Researcher: A phenylalanine near the end of the chain stands out at this site, on a helical patch beside an extended N-terminal segment. The target is a DUF739 domain-containing protein from Selenomonas, possibly a single domain of it, and the binder is a nanobody, numbered sequentially.

Target: MGAQFNYNKLKGRIVEKLGSQTALATQMGISAITLTQKLKGRVAFKNDEILHMSRILDIPSNDIPVYFFCNED

Starting nanobody: DVQLVESGGGLVHPGGSLRLSCAASGRIRGISAAGWFRQAPGKDREFVAAISWSGGSTYYADSVQGRFTISRDNDKNSVYLQMNSLKPEDTAVYYCAAKVLVREDGEKLEYLYWGRGTQVTVSS

Computed backbone of the complex, before any changes:
């Protein structure tokens, strides 16, 4: 049985490191609306976006799956 | 709904190889990413490998880097894990996971599905 995917852990990291999702969208070069849709699971992150976000948020490669593959309980 | 079914597990000697397969079936509109996790008795489930569907970028846990290779077949909605140079520490139940785009009321939403797992045992 599937569960709707959520980015709750990623959202927490964004606030911790940057203070807002808008700040992240600016550094990624995408609109705040686009980022919101991706964080709601309505539009998938592209490969280069995941890598770019990981650099901005200081996420080691080994921890990427924690943020992009795991639901927070 | 979507089902993930793993296969290819078994018993091998240290230094051996196994190839795990995971087939996704059901009403799939697209896969955004897929991967493998494992759980040894008495331990928490841990990440093994993942692949992003559109670009094919791969991610590996440090403990398997250089020994395991993840790959995908878009036409079959399948993901594979080639496991080489197996060690007793690799003994675990291996789970397939996939982020699947599912249409719901005219919207696409990401859902995470898990397979039931396949046992891999590395023992002399």
């Amino acid at each position: 049985m599937g569960a709707q995917f959520n980015y709750n852990k990623l959202k927490g990291r964004i606030v911790e490191k940057l203070g807002s999702q808008t700040a992240l969208a600016t550094q990624m070069g995408i609109s705040a609306i686009t980022l919101t849709q991706k964080l709601k699971g309505r539009v998938a992150f592209k490969n280069d976006e995941i890598l770019h976000m990981s650099r901005i948020l200081d996420i080691p490669s080994n921890d990427i799956p924690v943020y992009f593959f795991c639901n927070e309980d | 709904d979507v089902q993930l079914v793993e296969s290819g597990g078994g018993l091998v000697h240290p230094g051996g190889s196994l190839r795990l397969s995971c087939a996704a079936s059901g009403r799939i509109r697209g896969i955004s990413a897929a991967g493998w996790f494992r759980q040894a008795p008495g331990k928490d489930r841990e990440f093994v490998a993942a692949i992003s569907w559109s670009g094919g970028s791969t991610y590996y846990a440090d403990s398997v880097q250089g020994r395991f290779t993840i790959s995908r077949d878009n036409d079959k909605n399948s993901v594979y894990l080639q496991m080489n140079s197996l060690k007793p520490e690799d003994t675990a139940v291996y789970y397939c996971a996939a982020k699947v785009l599912v249409r719901e009321d005219g919207e696409k939403l990401e859902y995470l599905y898990w397979g039931r797992g396949t046992q891999v045992t590395v023992s002399s």

Modeller: That is target Phe69, initially contacted by binder Ala33, Phe37, Ala50 and Lys99. The binder's CDR2 meets target Asn47, while CDR3 runs along the N-terminal segment and the loop around target Arg42. All structures and binding effects here are computed, not measured. Each design is compared with the baseline, the best so far.

Researcher: In CDR3, Leu109 packs on target Arg42, and Tyr113 on target Met1 and Gly2. Glu110 pairs its backbone with target Phe5 and Gly41 and hydrogen-bonds to target Tyr7. Will the target be bound less tightly after Leu109Tyr+Glu110Val+Tyr113Ile?

Modeller: Yes, much less tightly, the prediction says, and no reliable pose emerges. Valine cannot make glutamate's side-chain hydrogen bond, though any of the three mutations could be responsible.

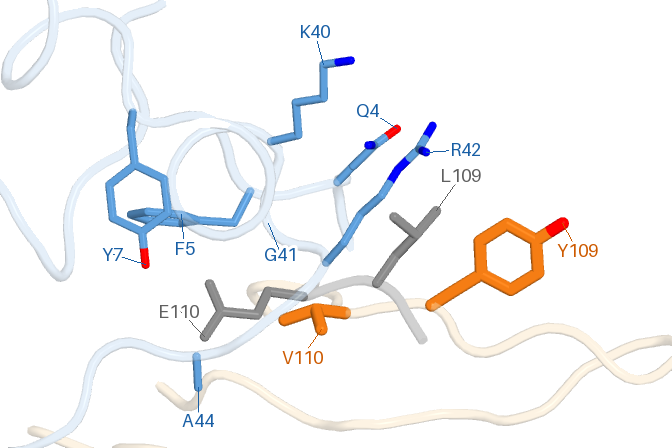
Glu110Val and Leu109Tyr overlaid on the baseline pose near target Tyr7 and Arg42, with old side chains gray, new ones orange and target residues blue. The close-ups each come from a single predicted structure, whose polar contacts are dashed; a bond that most other predictions lack is treated as absent in the text.

Researcher: Ser57 in CDR2 hydrogen-bonds to target Asn47. After Ser57Asp, how well does the nanobody bind?

Modeller: Probably far less well, with no dependable placement. A charge may be awkward there in this setting, but there are no contacts to confirm it.

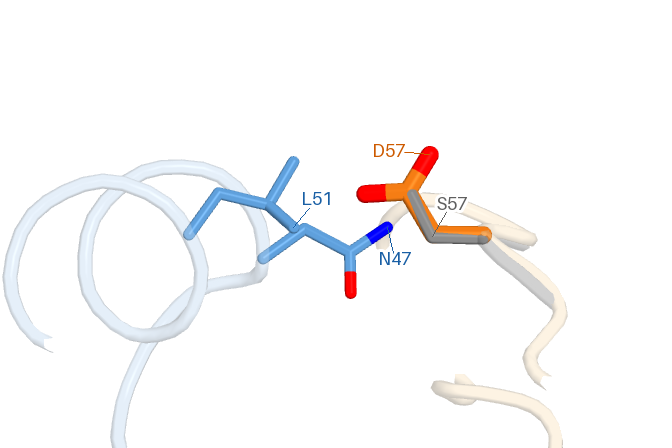
Ser57Asp overlaid on the baseline pose near target Asn47 and Leu51.

Researcher: Gly55 in CDR2 grazes target Asn47, and Lys108 in CDR3 grazes target Gly41 and Arg42. Would you expect Gly55Ala+Lys108Asn+Glu110Tyr, which also replaces the partner of target Tyr7, to destabilise the complex?

Modeller: Yes, it is likely destabilised, and its geometry is uncertain. A bulky ring may fit poorly where glutamate sat, although that mutation is not isolated.

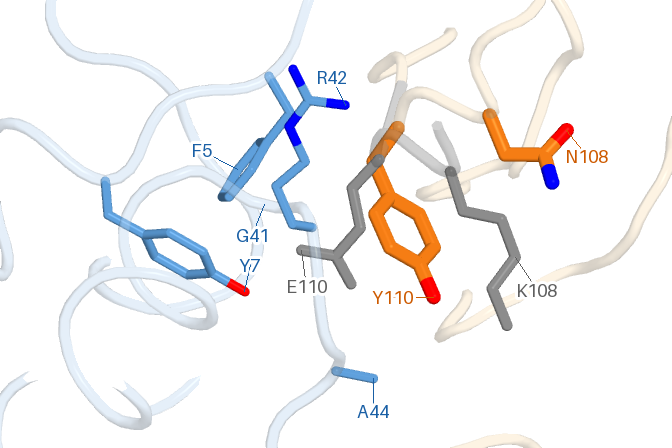
Glu110Tyr and Lys108Asn near target Tyr7, Gly41 and Arg42.

Researcher: Leu112 in CDR3 pairs its backbone with target Ala3 and packs on target Phe5. Does Leu112Met outperform the baseline?

Modeller: Yes, by a wide predicted margin, so it becomes the baseline. Met112 keeps the same contacts. Elsewhere, binder Ser52 now packs on target Asn47, Ser54 bonds to that residue's backbone, and Tyr59 gains contact with target Phe69 as Phe37 loses it. The flexible, unbranched methionine may let the whole nanobody settle better.

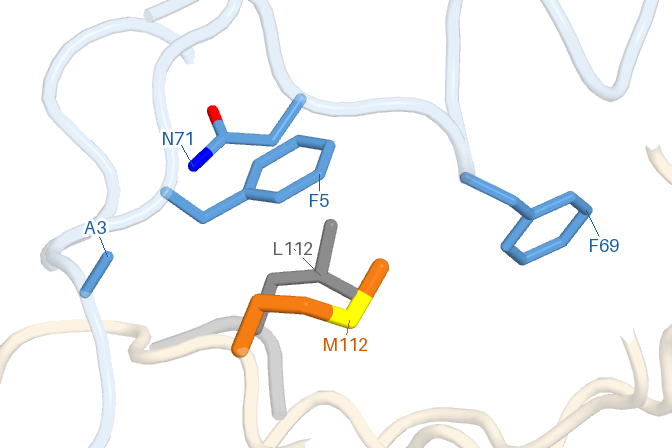
Leu112Met near target Ala3, Phe5 and Phe69.

Researcher: Besides that Ser54 bond, Tyr59 in CDR2 hydrogen-bonds to target Asn47 and packs on target Ile64, Pro65 and Phe69. Leu101 in CDR3 brushes the target's Arg42 loop. Is binding diminished in Ser54His+Tyr59Phe+Leu101Tyr?

Modeller: Yes, greatly diminished in the prediction, with no trustworthy pose. Removing both hydroxyls may weaken the hold on target Asn47.

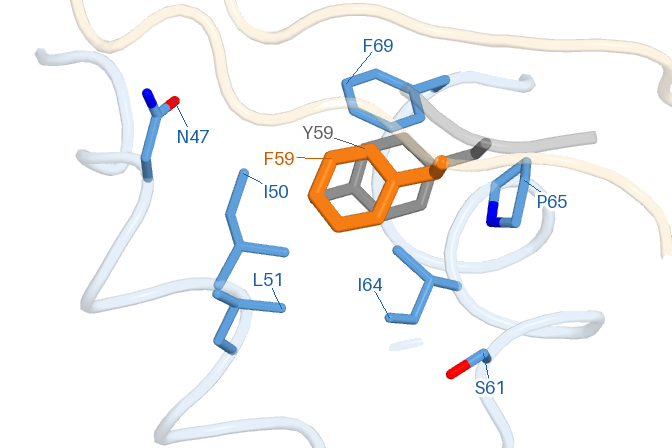
Tyr59Phe near target Asn47, Ile64, Pro65 and Phe69.

Researcher: Lys99 in CDR3 packs on target Phe5 and hydrogen-bonds to target Tyr7 and the Phe68 backbone. Ser32 in CDR1 and Gly55 only graze target Ala44 and Asn47, respectively. Will binding be looser after Ser32Asp+Gly55Ser+Lys99His?

Modeller: Yes, it is predicted to be far looser, and the pose is unresolved. Histidine plausibly lacks lysine's reach, though the other mutations may contribute.

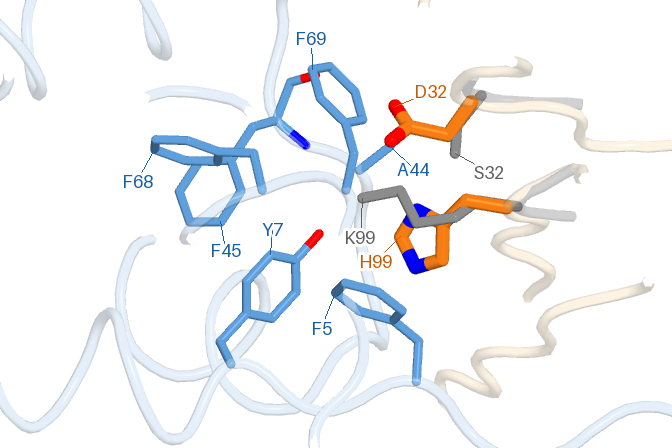
Lys99His and Ser32Asp overlaid on the baseline pose near target Tyr7, Ala44 and Phe68.

Researcher: Tyr111 in CDR3 lies against target Ala3 and Gln4. How well does the nanobody bind after Tyr111Arg?

Modeller: Probably much less well. No convincing pose forms, so the cause is unclear, but this baseline may rely on the ring's flat packing surface.

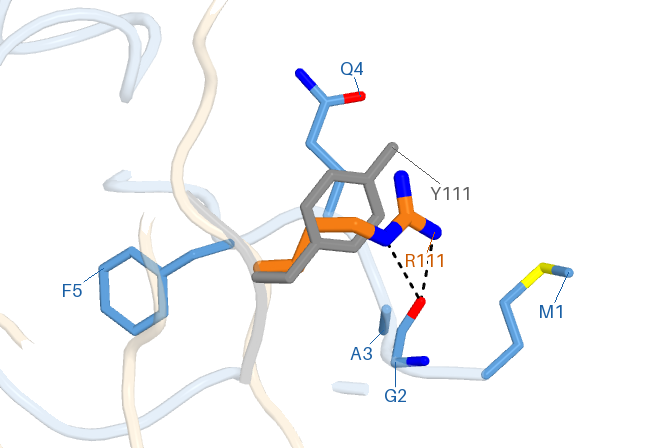
Tyr111Arg beside target Met1 through Phe5.

Researcher: Lys99, Met112 and Tyr113 together cover much of the target's N-terminal segment. Would you expect Lys99Asp+Met112Gly+Tyr113His to destabilise the complex?

Modeller: Yes, it is likely destabilised severely, with no clear placement. Aspartate cannot replace lysine as a hydrogen-bond donor, and glycine removes the side chain beside target Phe5. Either could be costly.

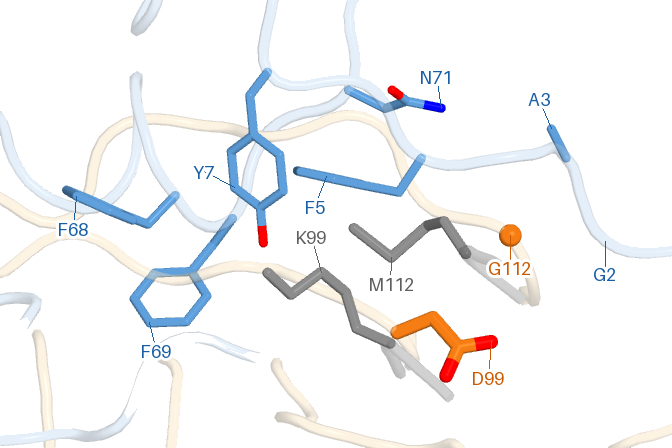
Lys99Asp and Met112Gly overlaid on the baseline pose near target Phe5, Tyr7 and Phe68.

Researcher: Leu101 skims the target's Arg42 loop, while Tyr111 and Met112 line target Ala3 to Phe5. Does Leu101Arg+Tyr111Arg+Met112Ile outperform the baseline?

Modeller: No, it is predicted to underperform badly and has no settled pose. Tyr111Arg already does that alone, so we learn little about its companions.

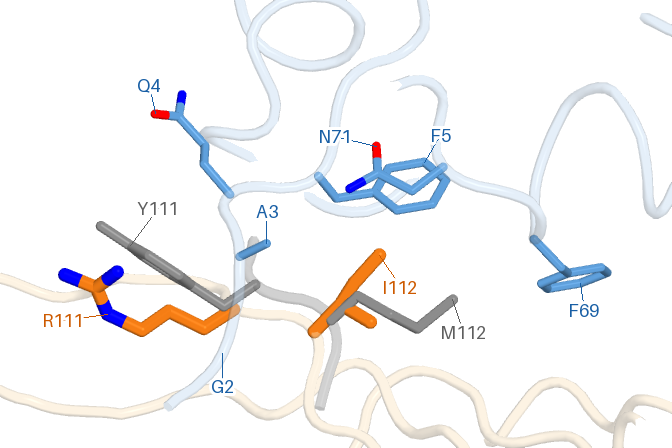
Met112Ile and Tyr111Arg overlaid on the baseline pose near target Ala3, Gln4 and Phe5.

Researcher: Glu107 in CDR3 has no consistent contact in this baseline, while Tyr111 and Tyr113 cover target Met1 to Gln4. Is binding diminished in Glu107His+Tyr111Ile+Tyr113Phe?

Modeller: Yes, sharply, as modelled. His107 bonds to and packs on target Arg42, and Ile111 adds target Gly2. But Phe113 loses target Met1, and both the Ser52 packing and the Ser54 bond at target Asn47 disappear. The local gains apparently fail to offset those losses.

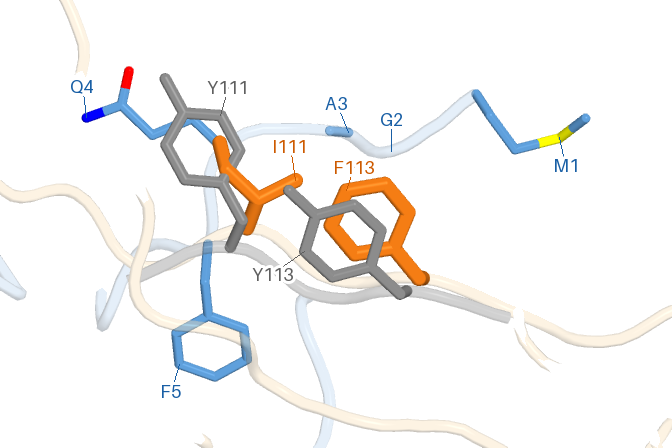
Tyr111Ile and Tyr113Phe beside target Met1 through Phe5.

Researcher: Tyr111 still rests on target Ala3 and Gln4. Will the target be bound less tightly after Tyr111Met?

Modeller: Yes, less tightly, according to the prediction. Met111 keeps those contacts and adds target Gly2, yet Ser52 stops packing on target Asn47. Touching more residues need not mean a better fit.

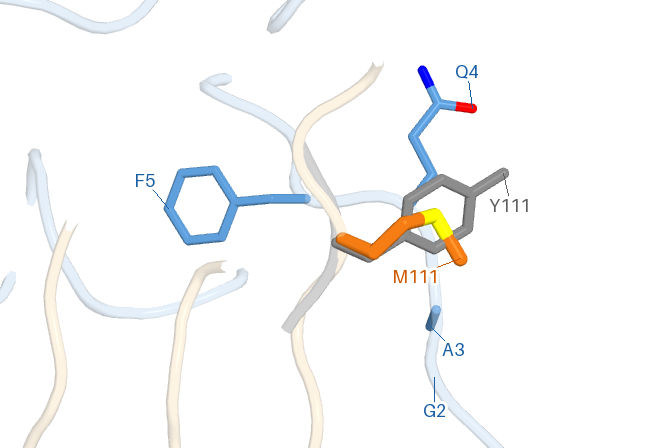
Tyr111Met beside target Gly2 through Phe5.

Researcher: Lys99 and Glu110 both hydrogen-bond to target Tyr7, while Glu107 has no regular partner. After Lys99Leu+Glu107Tyr+Glu110His, how well does the nanobody bind?

Modeller: Probably far less well, and it cannot be placed reliably. Replacing both partners of target Tyr7 may dismantle a central polar network.

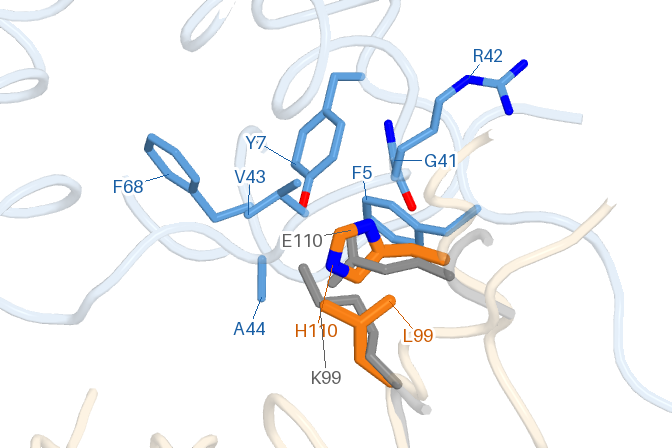
Glu110His and Lys99Leu overlaid on the baseline pose near target Phe5, Tyr7 and Gly41.

Researcher: Leu109 touches target Arg42, and Tyr111 and Met112 follow target Ala3 to Phe5. Would you expect Leu109Ile+Tyr111Arg+Met112Ile to destabilise the complex?

Modeller: Yes, strong destabilisation is likely, with the arrangement left uncertain. Tyr111Arg could account for it, so neither isoleucine can be judged.

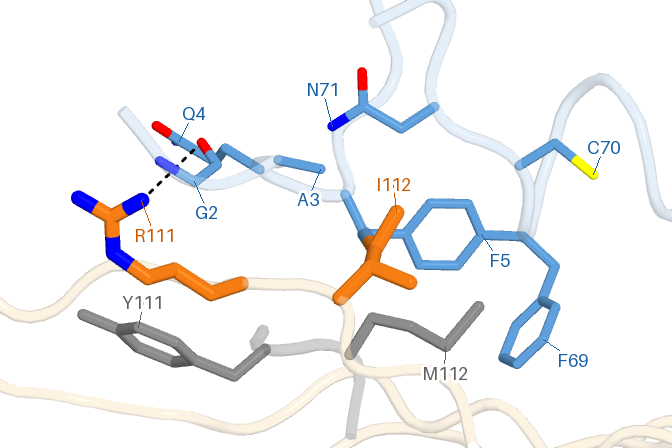
Met112Ile and Tyr111Arg near target Ala3, Gln4, Phe5 and Phe69.

Researcher: With the same three residues and contacts as the starting point, does Leu109Gly+Tyr111Trp+Met112Val outperform the baseline?

Modeller: No, it falls far short in the prediction and lacks a credible pose. Glycine may loosen the loop, tryptophan may crowd it, or valine may be too short.

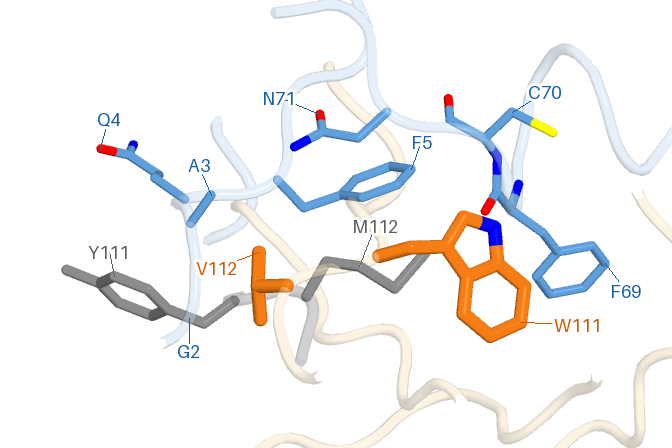
Met112Val and Tyr111Trp overlaid on the baseline pose near target Ala3, Gln4 and Phe5.

Researcher: Ala33 in CDR1 packs on target Phe69, Lys108 skims target Gly41 and Arg42, and Tyr111 covers target Ala3 and Gln4. Is binding diminished in Ala33Met+Lys108Pro+Tyr111Arg?

Modeller: No, predicted binding is enhanced, and all three mutations enter the baseline. Met33 reaches target Phe68 as well as Phe69, and Pro108 remains peripheral. Arg111 spans target Met1 to Gln4 and bonds to the Gly2 backbone. Binder Phe37, Phe47 and Met112 gain contact with target Phe69 while Tyr59 loses it. Met112 leaves target Phe5, and Ser52 no longer packs on target Asn47.

Since Tyr111Arg alone is unfavorable, its effect seems to depend on context. Fuller packing around target Phe69, or a loop stiffened by proline, may accommodate it.

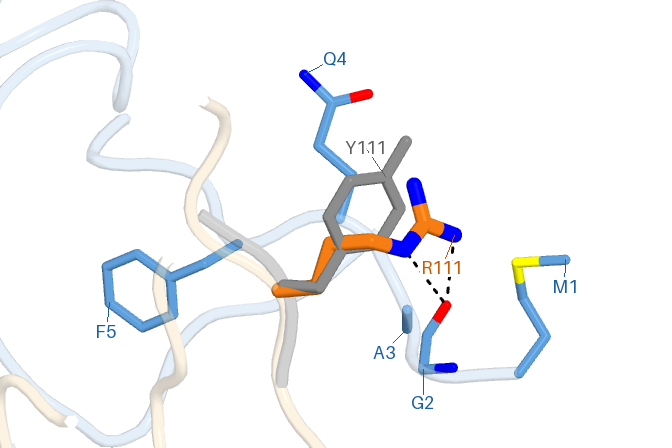
Tyr111Arg beside target Met1 through Phe5.

Researcher: Gly55 makes only glancing contact with target Asn47. Will the target be bound less tightly after Gly55Asn?

Modeller: Yes, weaker binding is predicted. Asn55 packs on and hydrogen-bonds to target Asn47, but Ser54 loses its bond to that residue's backbone. Glycine may allow a turn shape that suits CDR2 better.

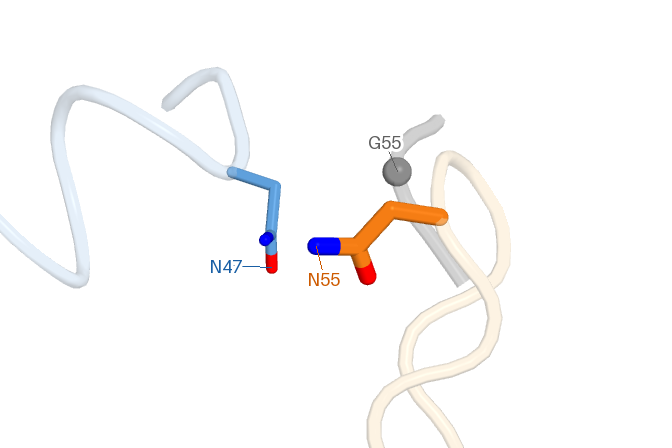
Gly55Asn beside target Asn47.

Researcher: Gly35 in CDR1 brushes target Phe69, while Ser52 and Ser54 hydrogen-bond to target Asn47. After Gly35Arg+Ser52Met+Ser54Glu, how well does the nanobody bind?

Modeller: Probably much less well, with no dependable pose. Arginine may force bulk and charge into a hydrophobic patch, and both serine hydroxyls are gone.

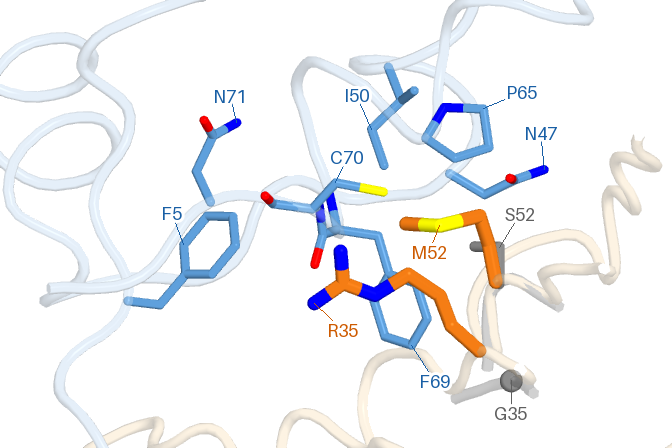
Gly35Arg and Ser52Met overlaid on the baseline pose near target Asn47 and Phe69.

Researcher: Ala34 in CDR1 grazes target Phe69, Ser57 bonds to target Asn47, and Leu109 now packs on target Gln4. Would you expect Ala34Met+Ser57Asp+Leu109Ile to destabilise the complex?

Modeller: No, stability likely stays about the same, so the baseline stands. Met34 still hardly meets the target, Asp57 keeps the hydrogen bond, and Ile109 adds target Gly41. Aspartate can accept a bond from an asparagine amide, but the contacts do not explain why it is tolerated only in this setting.

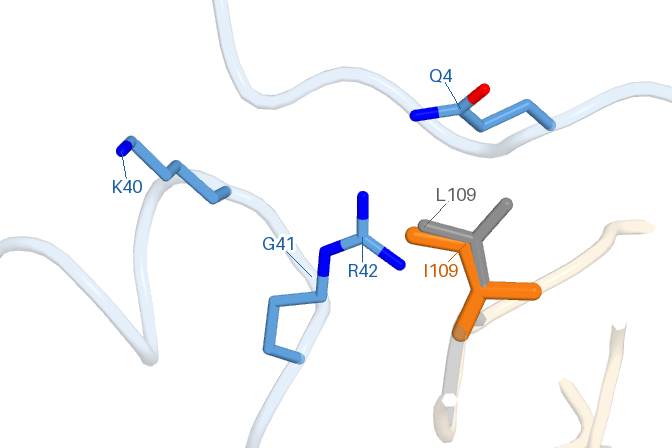
Leu109Ile near target Gln4, Gly41 and Arg42.

Researcher: Ser32 lightly touches target Ala44, with Ser57 and Leu109 still at target Asn47 and Gln4. Does Ser32Leu+Ser57Asp+Leu109Ile outperform the baseline?

Modeller: Yes, it is predicted to outperform, and all three are kept. Leu32 packs on target Ala44, Asp57 bonds to target Asn47, and Ile109 contacts target Gln4 and Arg42. Met33 loses target Phe68, Ser54 loses its bond, and Arg111 stops packing on target Gly2. The previous design shares two of these mutations, which points to Leu32 covering a small hydrophobic surface, although the absence of Met34 could also matter.

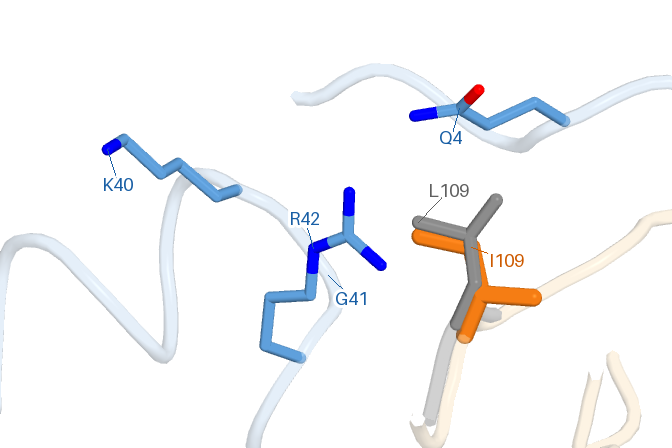
Leu109Ile near target Gln4, Gly41 and Arg42.

Researcher: Which design is best overall?

Modeller: That one, carrying Ser32Leu+Ala33Met+Ser57Asp+Lys108Pro+Leu109Ile+Tyr111Arg+Leu112Met. It is predicted to bind far better than the start, with a confidently modelled interface.

Final nanobody: DVQLVESGGGLVHPGGSLRLSCAASGRIRGILMAGWFRQAPGKDREFVAAISWSGGDTYYADSVQGRFTISRDNDKNSVYLQMNSLKPEDTAVYYCAAKVLVREDGEPIERMYWGRGTQVTVSS

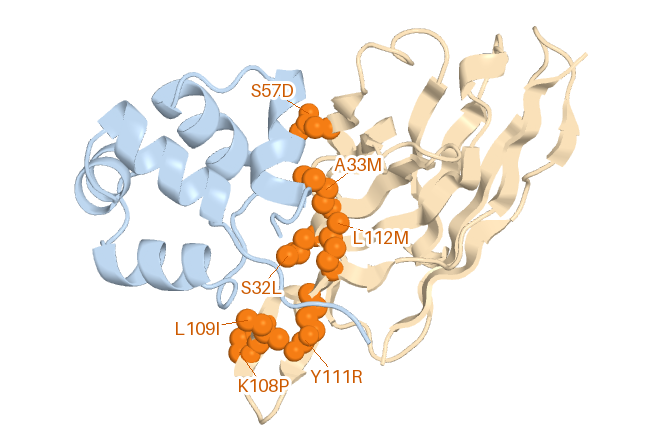
The final complex, with the target pale blue, the binder pale orange and side chains that differ from the start as orange spheres.

Researcher: So what does this target want from a binder?

Modeller: The predictions favor a hydrophobic cradle for target Phe69, built from binder Met33, Phe37, Ala50 and Met112, with Phe47 and Tyr59 on nearby target Pro65 and Leu32 on target Ala44. Methionine at 112 is the clearest single gain.

They also favor a CDR3 that pairs backbones with target Ala3, Phe5 and Gly41, keeps Tyr113 over the N-terminus, and presents long, charged Lys99 and Glu110 to target Tyr7. Every design replacing either of those two fares worse, though always alongside other mutations. Binder Glu107 supplies a salt bridge to target Arg42, and target Asn47 suits small polar partners at 52 and 57, with glycine at 55.

The predictions argue against bulky substitutions in that CDR2 turn and against shortening the side chain at 112, though most of that evidence comes from combinations. Avoid treating Arg111 or Asp57 as independent gains: each is unfavorable alone on an earlier baseline and appears in an improved design only with other mutations.